Shaping a minibinder against a RelE/ParE family toxin

The surface this binder covers is mostly helical, with a neighboring stretch of strand, and mixes hydrophobic side chains with lysines and arginines. It belongs to a type II toxin-antitoxin system RelE/ParE family toxin from Pedobacter glucosidilyticus.

Target sequence: MVQRKLRLKVLPTAISDLKEIASYIAINSPKYAKIEVDRIIAFLRKIPTHPLKGKSFFYKNIEAHQLIFKHYLIIYKIDDGFIIILTIHHTARLIANHPNLDDNA

Starting binder, 87 residues: DPRRALILFYFAVLRLLMPPDDDPESREAYVMAFEALSDALAEVGDEENAGELREALRRARGRPGFYRRLRRQRRRAERRYRRRARR

Computed backbone of the complex, before any changes:
Amino acid sequence: MVQRKLRLKVLPTAISDLKEIASYIAINSPKYAKIEVDRIIAFLRKIPTHPLKGKSFFYKNIEAHQLIFKHYLIIYKIDDGFIIILTIHHTARLIANHPNLDDNA
Amino acid sequence: DPRRALILFYFAVLRLLMPPDDDPESREAYVMAFEALSDALAEVGDEENAGELREALRRARGRPGFYRRLRRQRRRAERRYRRRARR
Repeated sequence: MVQRKLRLKVLPTAISDLKEIASYIAINSPKYAKIEVDRIIAFLRKIPTHPLKGKSFFYKNIEAHQLIFKHYLIIYKIDDGFIIILTIHHTARLIANHPNLDDNA
Repeated sequence: DPRRALILFYFAVLRLLMPPDDDPESREAYVMAFEALSDALAEVGDEENAGELREALRRARGRPGFYRRLRRQRRRAERRYRRRARR
């Protein structure tokens, strides 16, 4: 008896997210954009090994999971033998847009 | 050059994607990336590679060996692109 390994599925929206990340980095360095994309994809391919490592949450009746890899928030779901990558967001963009904490002294 | 970075991005995506035979969503993602690579090559004037990738996709639809044929053509385009970039 062999435990069945979950398979990775990357949807077109997640590929588009990766494209946007690569384009942003490539403004300054096309070489580093390629390296970073390779690293993100390598991380995605490891998710099926530890599918419940991502923090679970619900959105509109869908159970999803989130993981942070470097500066990227990766959202995925587990469905019928698949790890399905839904979105990939650059967290530094979200942090940079947050209002500063009140510094009044 | 951000256009070169985009071409290298799609070569990486297509090299690493492993679409299941029985999953239409994975096929759609692969086809989308393959078409985007062709478009990106056309944008930098590599019409030979762009045209060959488009033709390969058109000819492979509805035939056995769809992914194997496209992978072979992507590999050929990648070798040609890298050789020309060294000039």

The binder meets the toxin through its first two helices and the loop between them. All structures and effects on binding here are computed, and none has been checked by experiment. Each trial changes the parent sequence, the best binder so far. Changed positions are always the binder's, and the residues they touch are the target's.

What happens with L to M at position 6, R to L at position 15 and M to A at position 32? L6 rests on target K19, R15 lies near the like-charged K34, and M32, in the second helix, covers P12 and I15. The combination is expected to reduce affinity sharply, and no reliable bound arrangement emerges. Shortening M32 may cost more hydrophobic contact than relieving the repulsion repays.

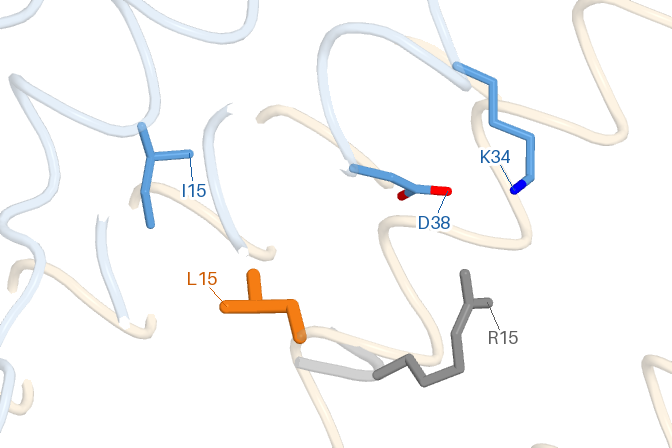
R to L at position 15, overlaid on the parent's pose near target I15, K34 and D38, with the old side chain gray, the new orange and target residues blue. Dashes in these pictures mark polar contacts in a single prediction; some don't hold up in repeat predictions, and the text doesn't count them.

How about F to Y at position 9 with D to E at position 23? F9, in the first helix, nestles among target L18, K19, A22 and V37, while the loop's D23 forms a salt bridge with K9. These modest changes are expected to reduce affinity greatly, leaving the binder's placement uncertain. A hydroxyl may be unwelcome in that largely nonpolar patch, though the longer acid could also matter.

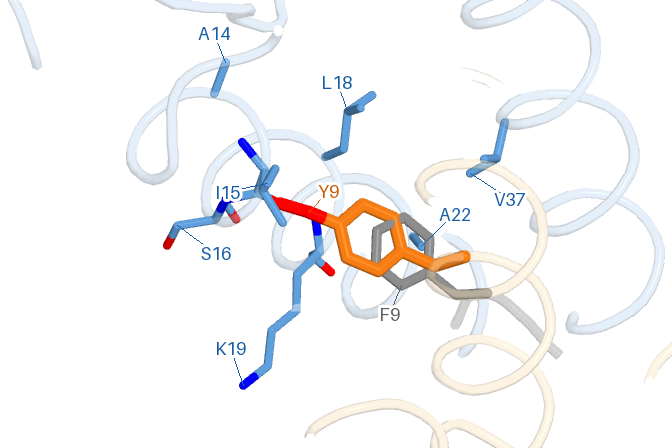
F to Y at position 9, with target L18, K19, A22 and V37.

What follows from D to N at position 23 and E to M at position 25? Both acids pair with target K9, and E25 also touches L11. A large reduction in affinity is expected, with no dependable model of the complex. Neither replacement is charged, so the lysine presumably loses its partners.

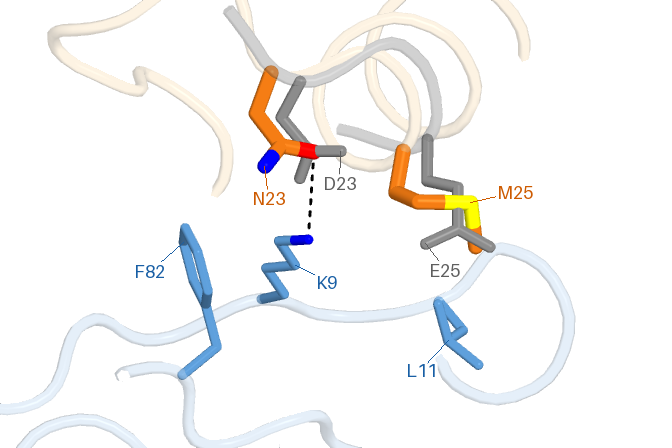
D to N at position 23 and E to M at position 25, with target K9, L11 and F82.

What do P to R at position 2 and M to E at position 18 do? P2, at the start of the first helix, has no consistent contact, and the loop's M18 only grazes target R7. Together they are expected to enhance affinity greatly, and both enter the parent sequence. R2 now lies against target A26, while E18 makes no lasting contact. Elsewhere, binder D21 pairs with R7, and binder R15 and L16 engage R45 through a backbone hydrogen bond and packing respectively, although E25 loses its bridge to K9. Arginine's reach and a more acidic loop beside basic residues could both contribute.

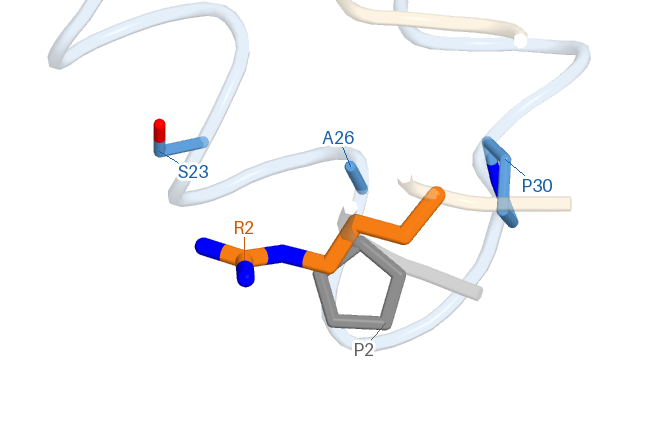
P to R at position 2, with target S23, A26 and P30.

Next, what of D to Y at position 21 and E to F at position 25? D21 bridges to target R7 and touches F82, and E25 leans on L11. Affinity is expected to stay about the same, so the parent sequence stands. Y21 lies across R7, K9 and F82, F25 merely brushes P12, and binder R15 loses its hydrogen bond. Aromatic packing may roughly repay the missing salt bridge.

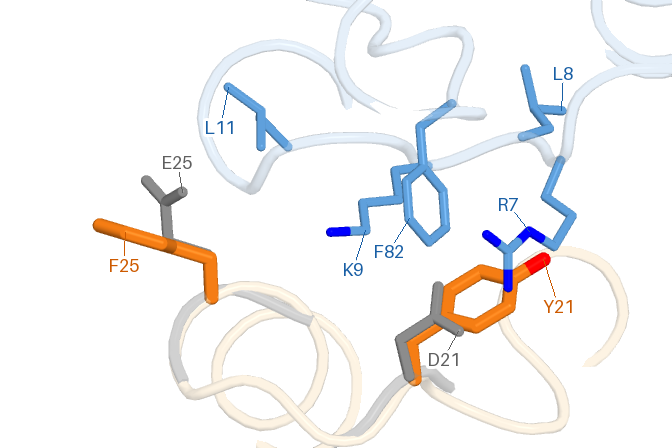
D to Y at position 21 and E to F at position 25, with target R7, K9, L11 and F82.

How does the binder take F to W at position 9 and D to M at position 21? F9 occupies the patch around target L18 and V37, and D21 meets R7 and F82. The pair is expected to reduce affinity. W9 reaches I40 but leaves K19, and M21 keeps its neighbors without the salt bridge. Binder A5, L6 and V13 also lose or exchange partners, suggesting that the larger ring nudges the helix.

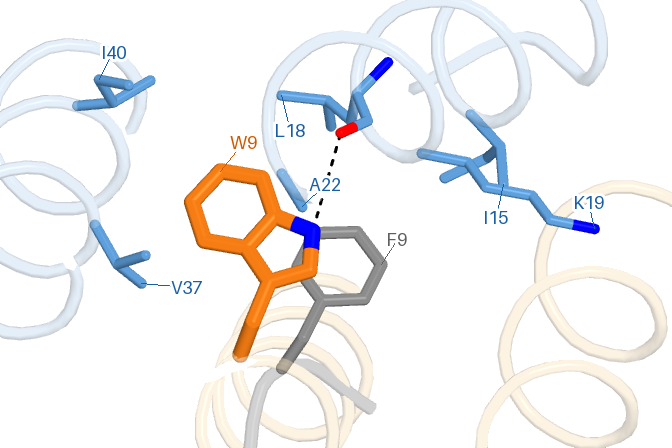
F to W at position 9, with target L18, K19, A22, V37 and I40.

What about L to I at position 16 and A to S at position 29? L16, late in the first helix, touches target V10, I41 and R45, and A29, in the second, sits against P12. Affinity is expected to be much reduced, and the binder finds no convincing position. Isoleucine branches nearer the backbone and serine adds polarity, so either could spoil a close nonpolar fit.

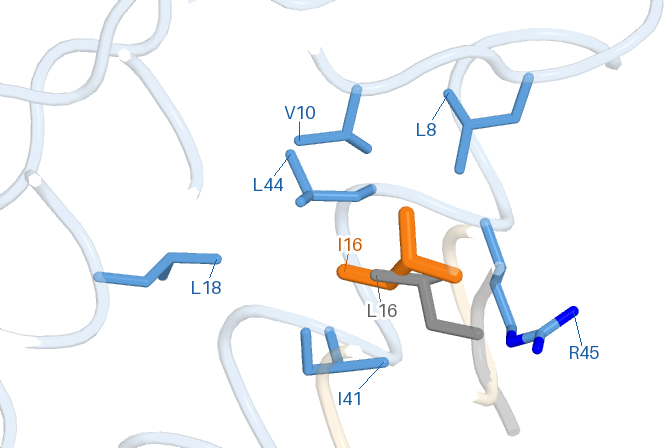
L to I at position 16, with target V10, I41 and R45.

Where does F to Y at position 9 lead when joined by A to M at position 29? F9 fills its hydrophobic patch, and A29 faces target P12. This too is expected to reduce affinity steeply, with no trustworthy placement. Tyrosine has now accompanied that result twice, whereas the bulkier tryptophan still docked. That points toward the hydroxyl, although tyrosine is never tested alone.

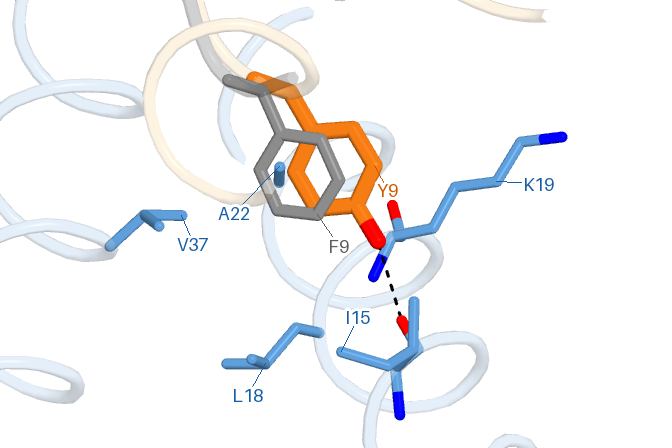
F to Y at position 9, with target I15, L18, K19, A22 and V37.

What comes of L to Q at position 8, D to A at position 23 and A to L at position 29? L8 lies along target K34, D23 pairs with K9, and A29 meets P12. The three are expected to reduce affinity substantially. Q8 and L29 keep those partners, but A23 only skims R7. Despite new salt bridges elsewhere, binder L16, L17 and D21 lose packing against R45, I15 and F82 respectively. The missing acid, or leucine wedging the surfaces apart, may be responsible.

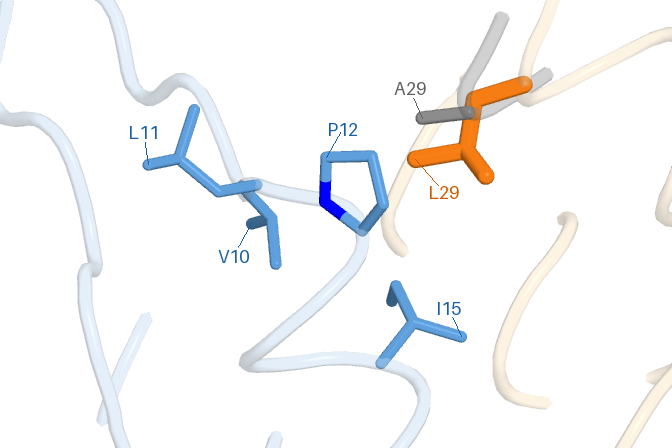
A to L at position 29, with target V10, L11, P12 and I15.

Suppose we make L to I at position 6, A to D at position 12 and L to T at position 17? L6 touches target K19, A12 just reaches D38 and I41, and L17 covers V10 and I15. The changes are expected to reduce affinity severely, and the complex cannot be modeled with confidence. Plausibly, the new aspartate repels D38 while threonine leaves hydrophobic surface uncovered.

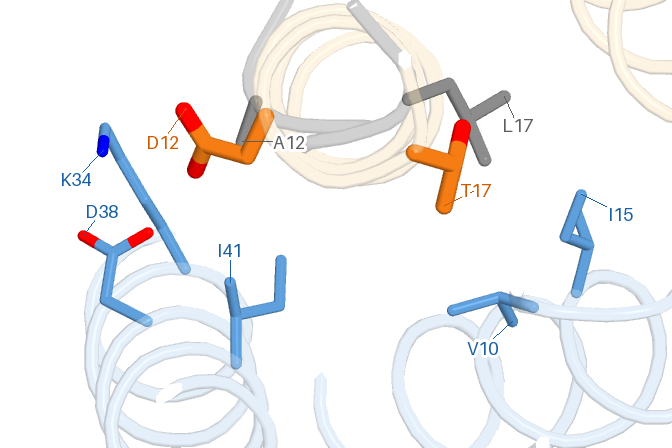
A to D at position 12 and L to T at position 17, with target V10, I15, D38 and I41.

And I to V at position 7 with R to E at position 15? I7 has no regular partner, and R15 shares a backbone hydrogen bond with target R45. These are expected to enhance affinity, and both are carried forward. V7 stays clear of the target, and E15 only brushes R45. Binder L6 moves from K19 to A22 and A26, and F9 trades K19 for I41. An acid may suit these basic surroundings better, though no salt bridge from E15 confirms it.

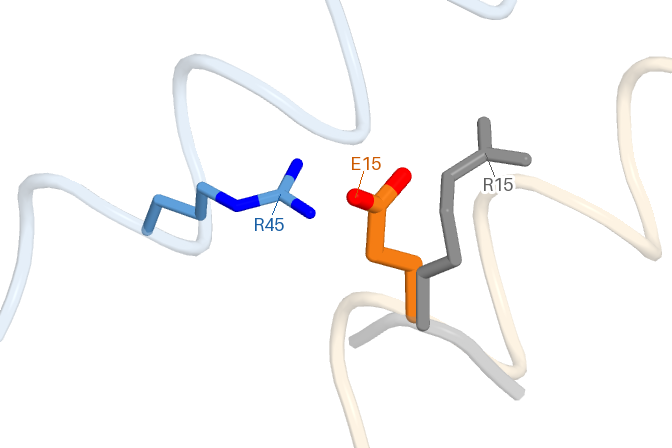
R to E at position 15, with target R45.

What results from R to D at position 2, E to W at position 15 and E to Y at position 28? R2 rests on target A26, E15 grazes R45, and E28 lies against P12. A steep reduction in affinity is expected. W15 packs against R45 with a backbone hydrogen bond, and Y28 keeps P12, but D2 hardly reaches P30, and the recent gains of binder L6 and F9 disappear. Losing arginine's reach and the acids at 15 and 28 may outweigh the added packing.

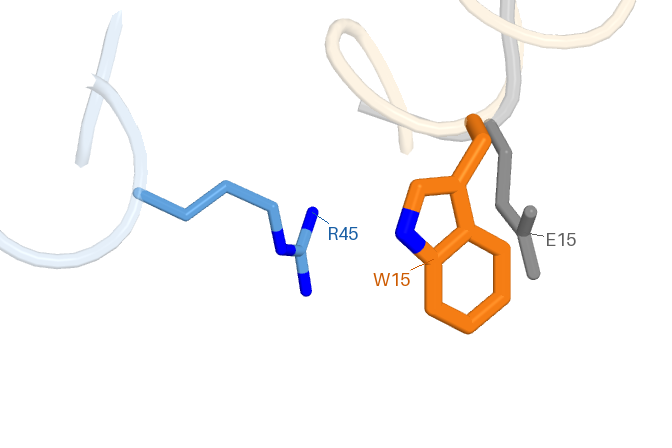
E to W at position 15, with target R45.

How do L to M at position 17 and E to R at position 25 fare? L17 covers target V10 and I15, while E25 lightly touches L11 and P12. They are expected to reduce affinity heavily, and no clear binding arrangement remains. Arginine brings positive charge near target K9, and flexible methionine may fit less snugly than leucine.

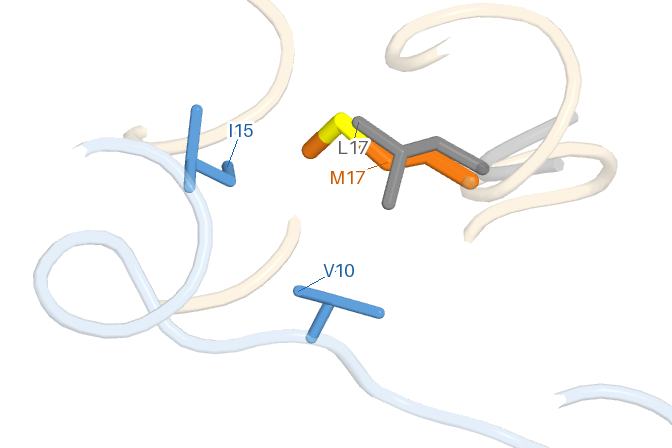
L to M at position 17, with target V10 and I15.

What of Y to H at position 30 and A to L at position 33, both in the second helix? Y30 has no persistent target contact, and A33 scarcely meets target I15. Here affinity is expected to be greatly reduced, with the binder's position unresolved. The contacts explain little, though crowding or disturbed packing within the binder is possible.

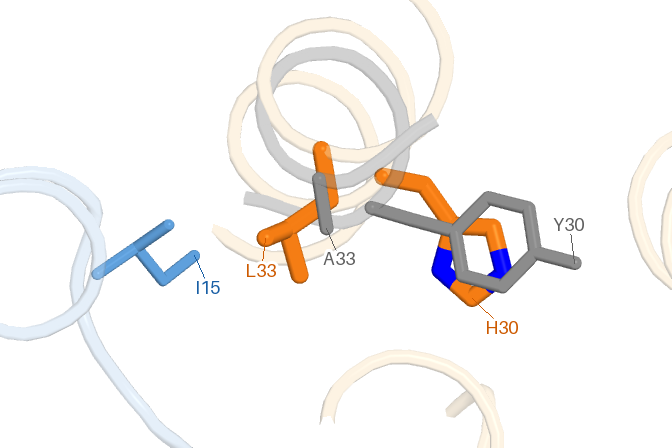
Y to H at position 30 and A to L at position 33, with target I15.

What happens with R to E at position 2 and E to A at position 28? R2 lies on target A26, and E28 on P12. Doing both is expected to reduce affinity. E2 only skims A26 and I27, A28 loses touch, and binder L6 and F9 return to K19. Both positions probably benefit from reach, and both acids tried at position 2 accompany a predicted loss.

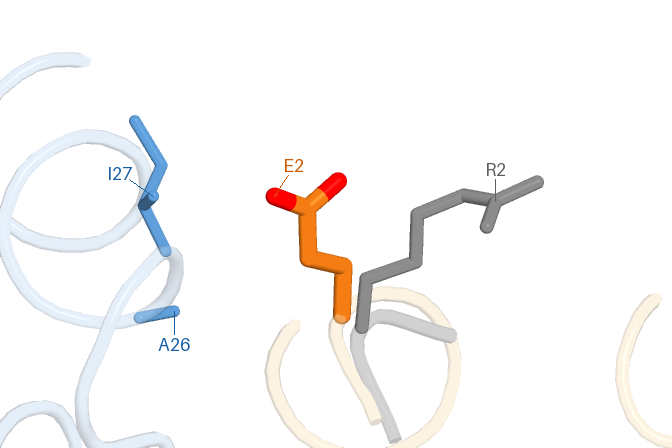
R to E at position 2, with the parent overlaid on the new pose beside target A26 and I27.

What do R to A at position 4, L to H at position 8 and A to G at position 36 bring? R4 has no stable contact, L8 lies along target K34, and A36 touches K19. The set is expected to enhance affinity and is kept. H8 retains K34 and adds a hydrogen bond to D38, A4 brushes K34, and G36 loses contact. Binder A5 regains P30, while L6 and F9 leave A22 for K19. The hydrogen bond is an appealing explanation, but removing positive charge near K34 could also help.

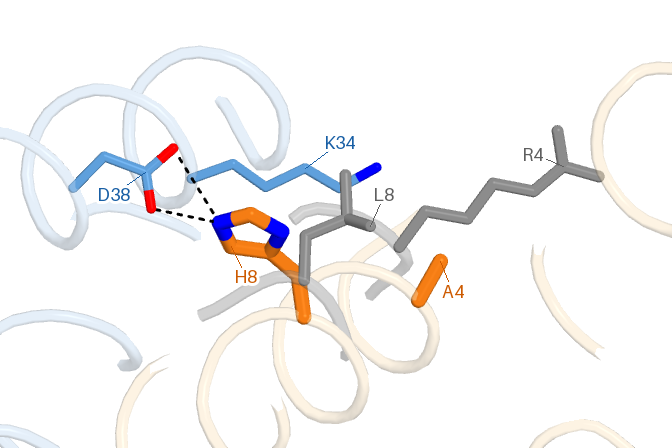
L to H at position 8 and R to A at position 4, with target K34 and D38.

That design is the best overall, with a confidently modeled interface and far higher predicted affinity than the start. It carries R2, A4, V7, H8, E15, E18 and G36.

Final binder: DRRAALVHFYFAVLELLEPPDDDPESREAYVMAFEGLSDALAEVGDEENAGELREALRRARGRPGFYRRLRRQRRRAERRYRRRARR

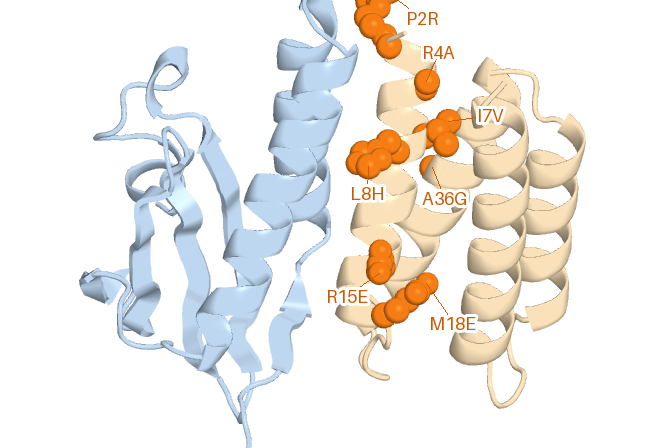
The final complex, with the target pale blue, the binder pale orange and side chains that differ from the start as orange spheres.

So what does this target want? Since changes always come in groups, the lessons for single positions are inferences. The predictions favor a hydrophobic center: binder F9 against target L18, K19 and V37, L16 against V10 and I41, and L17 against V10 and I15. Over target P12, they favor a small A29 flanked by the longer E28 and M32.

Around that center, they favor binder R2 reaching target A26, H8 hydrogen bonding to D38, E15 near R45, and an acidic loop, with D23 pairing with K9 and D21 with R7, though an aromatic at 21 appears tolerable. They argue against tyrosine or tryptophan at binder position 9, branching near the backbone at 16 or 17, added bulk at 29 or 33, acids at 2 or 12, and positive charge at 25.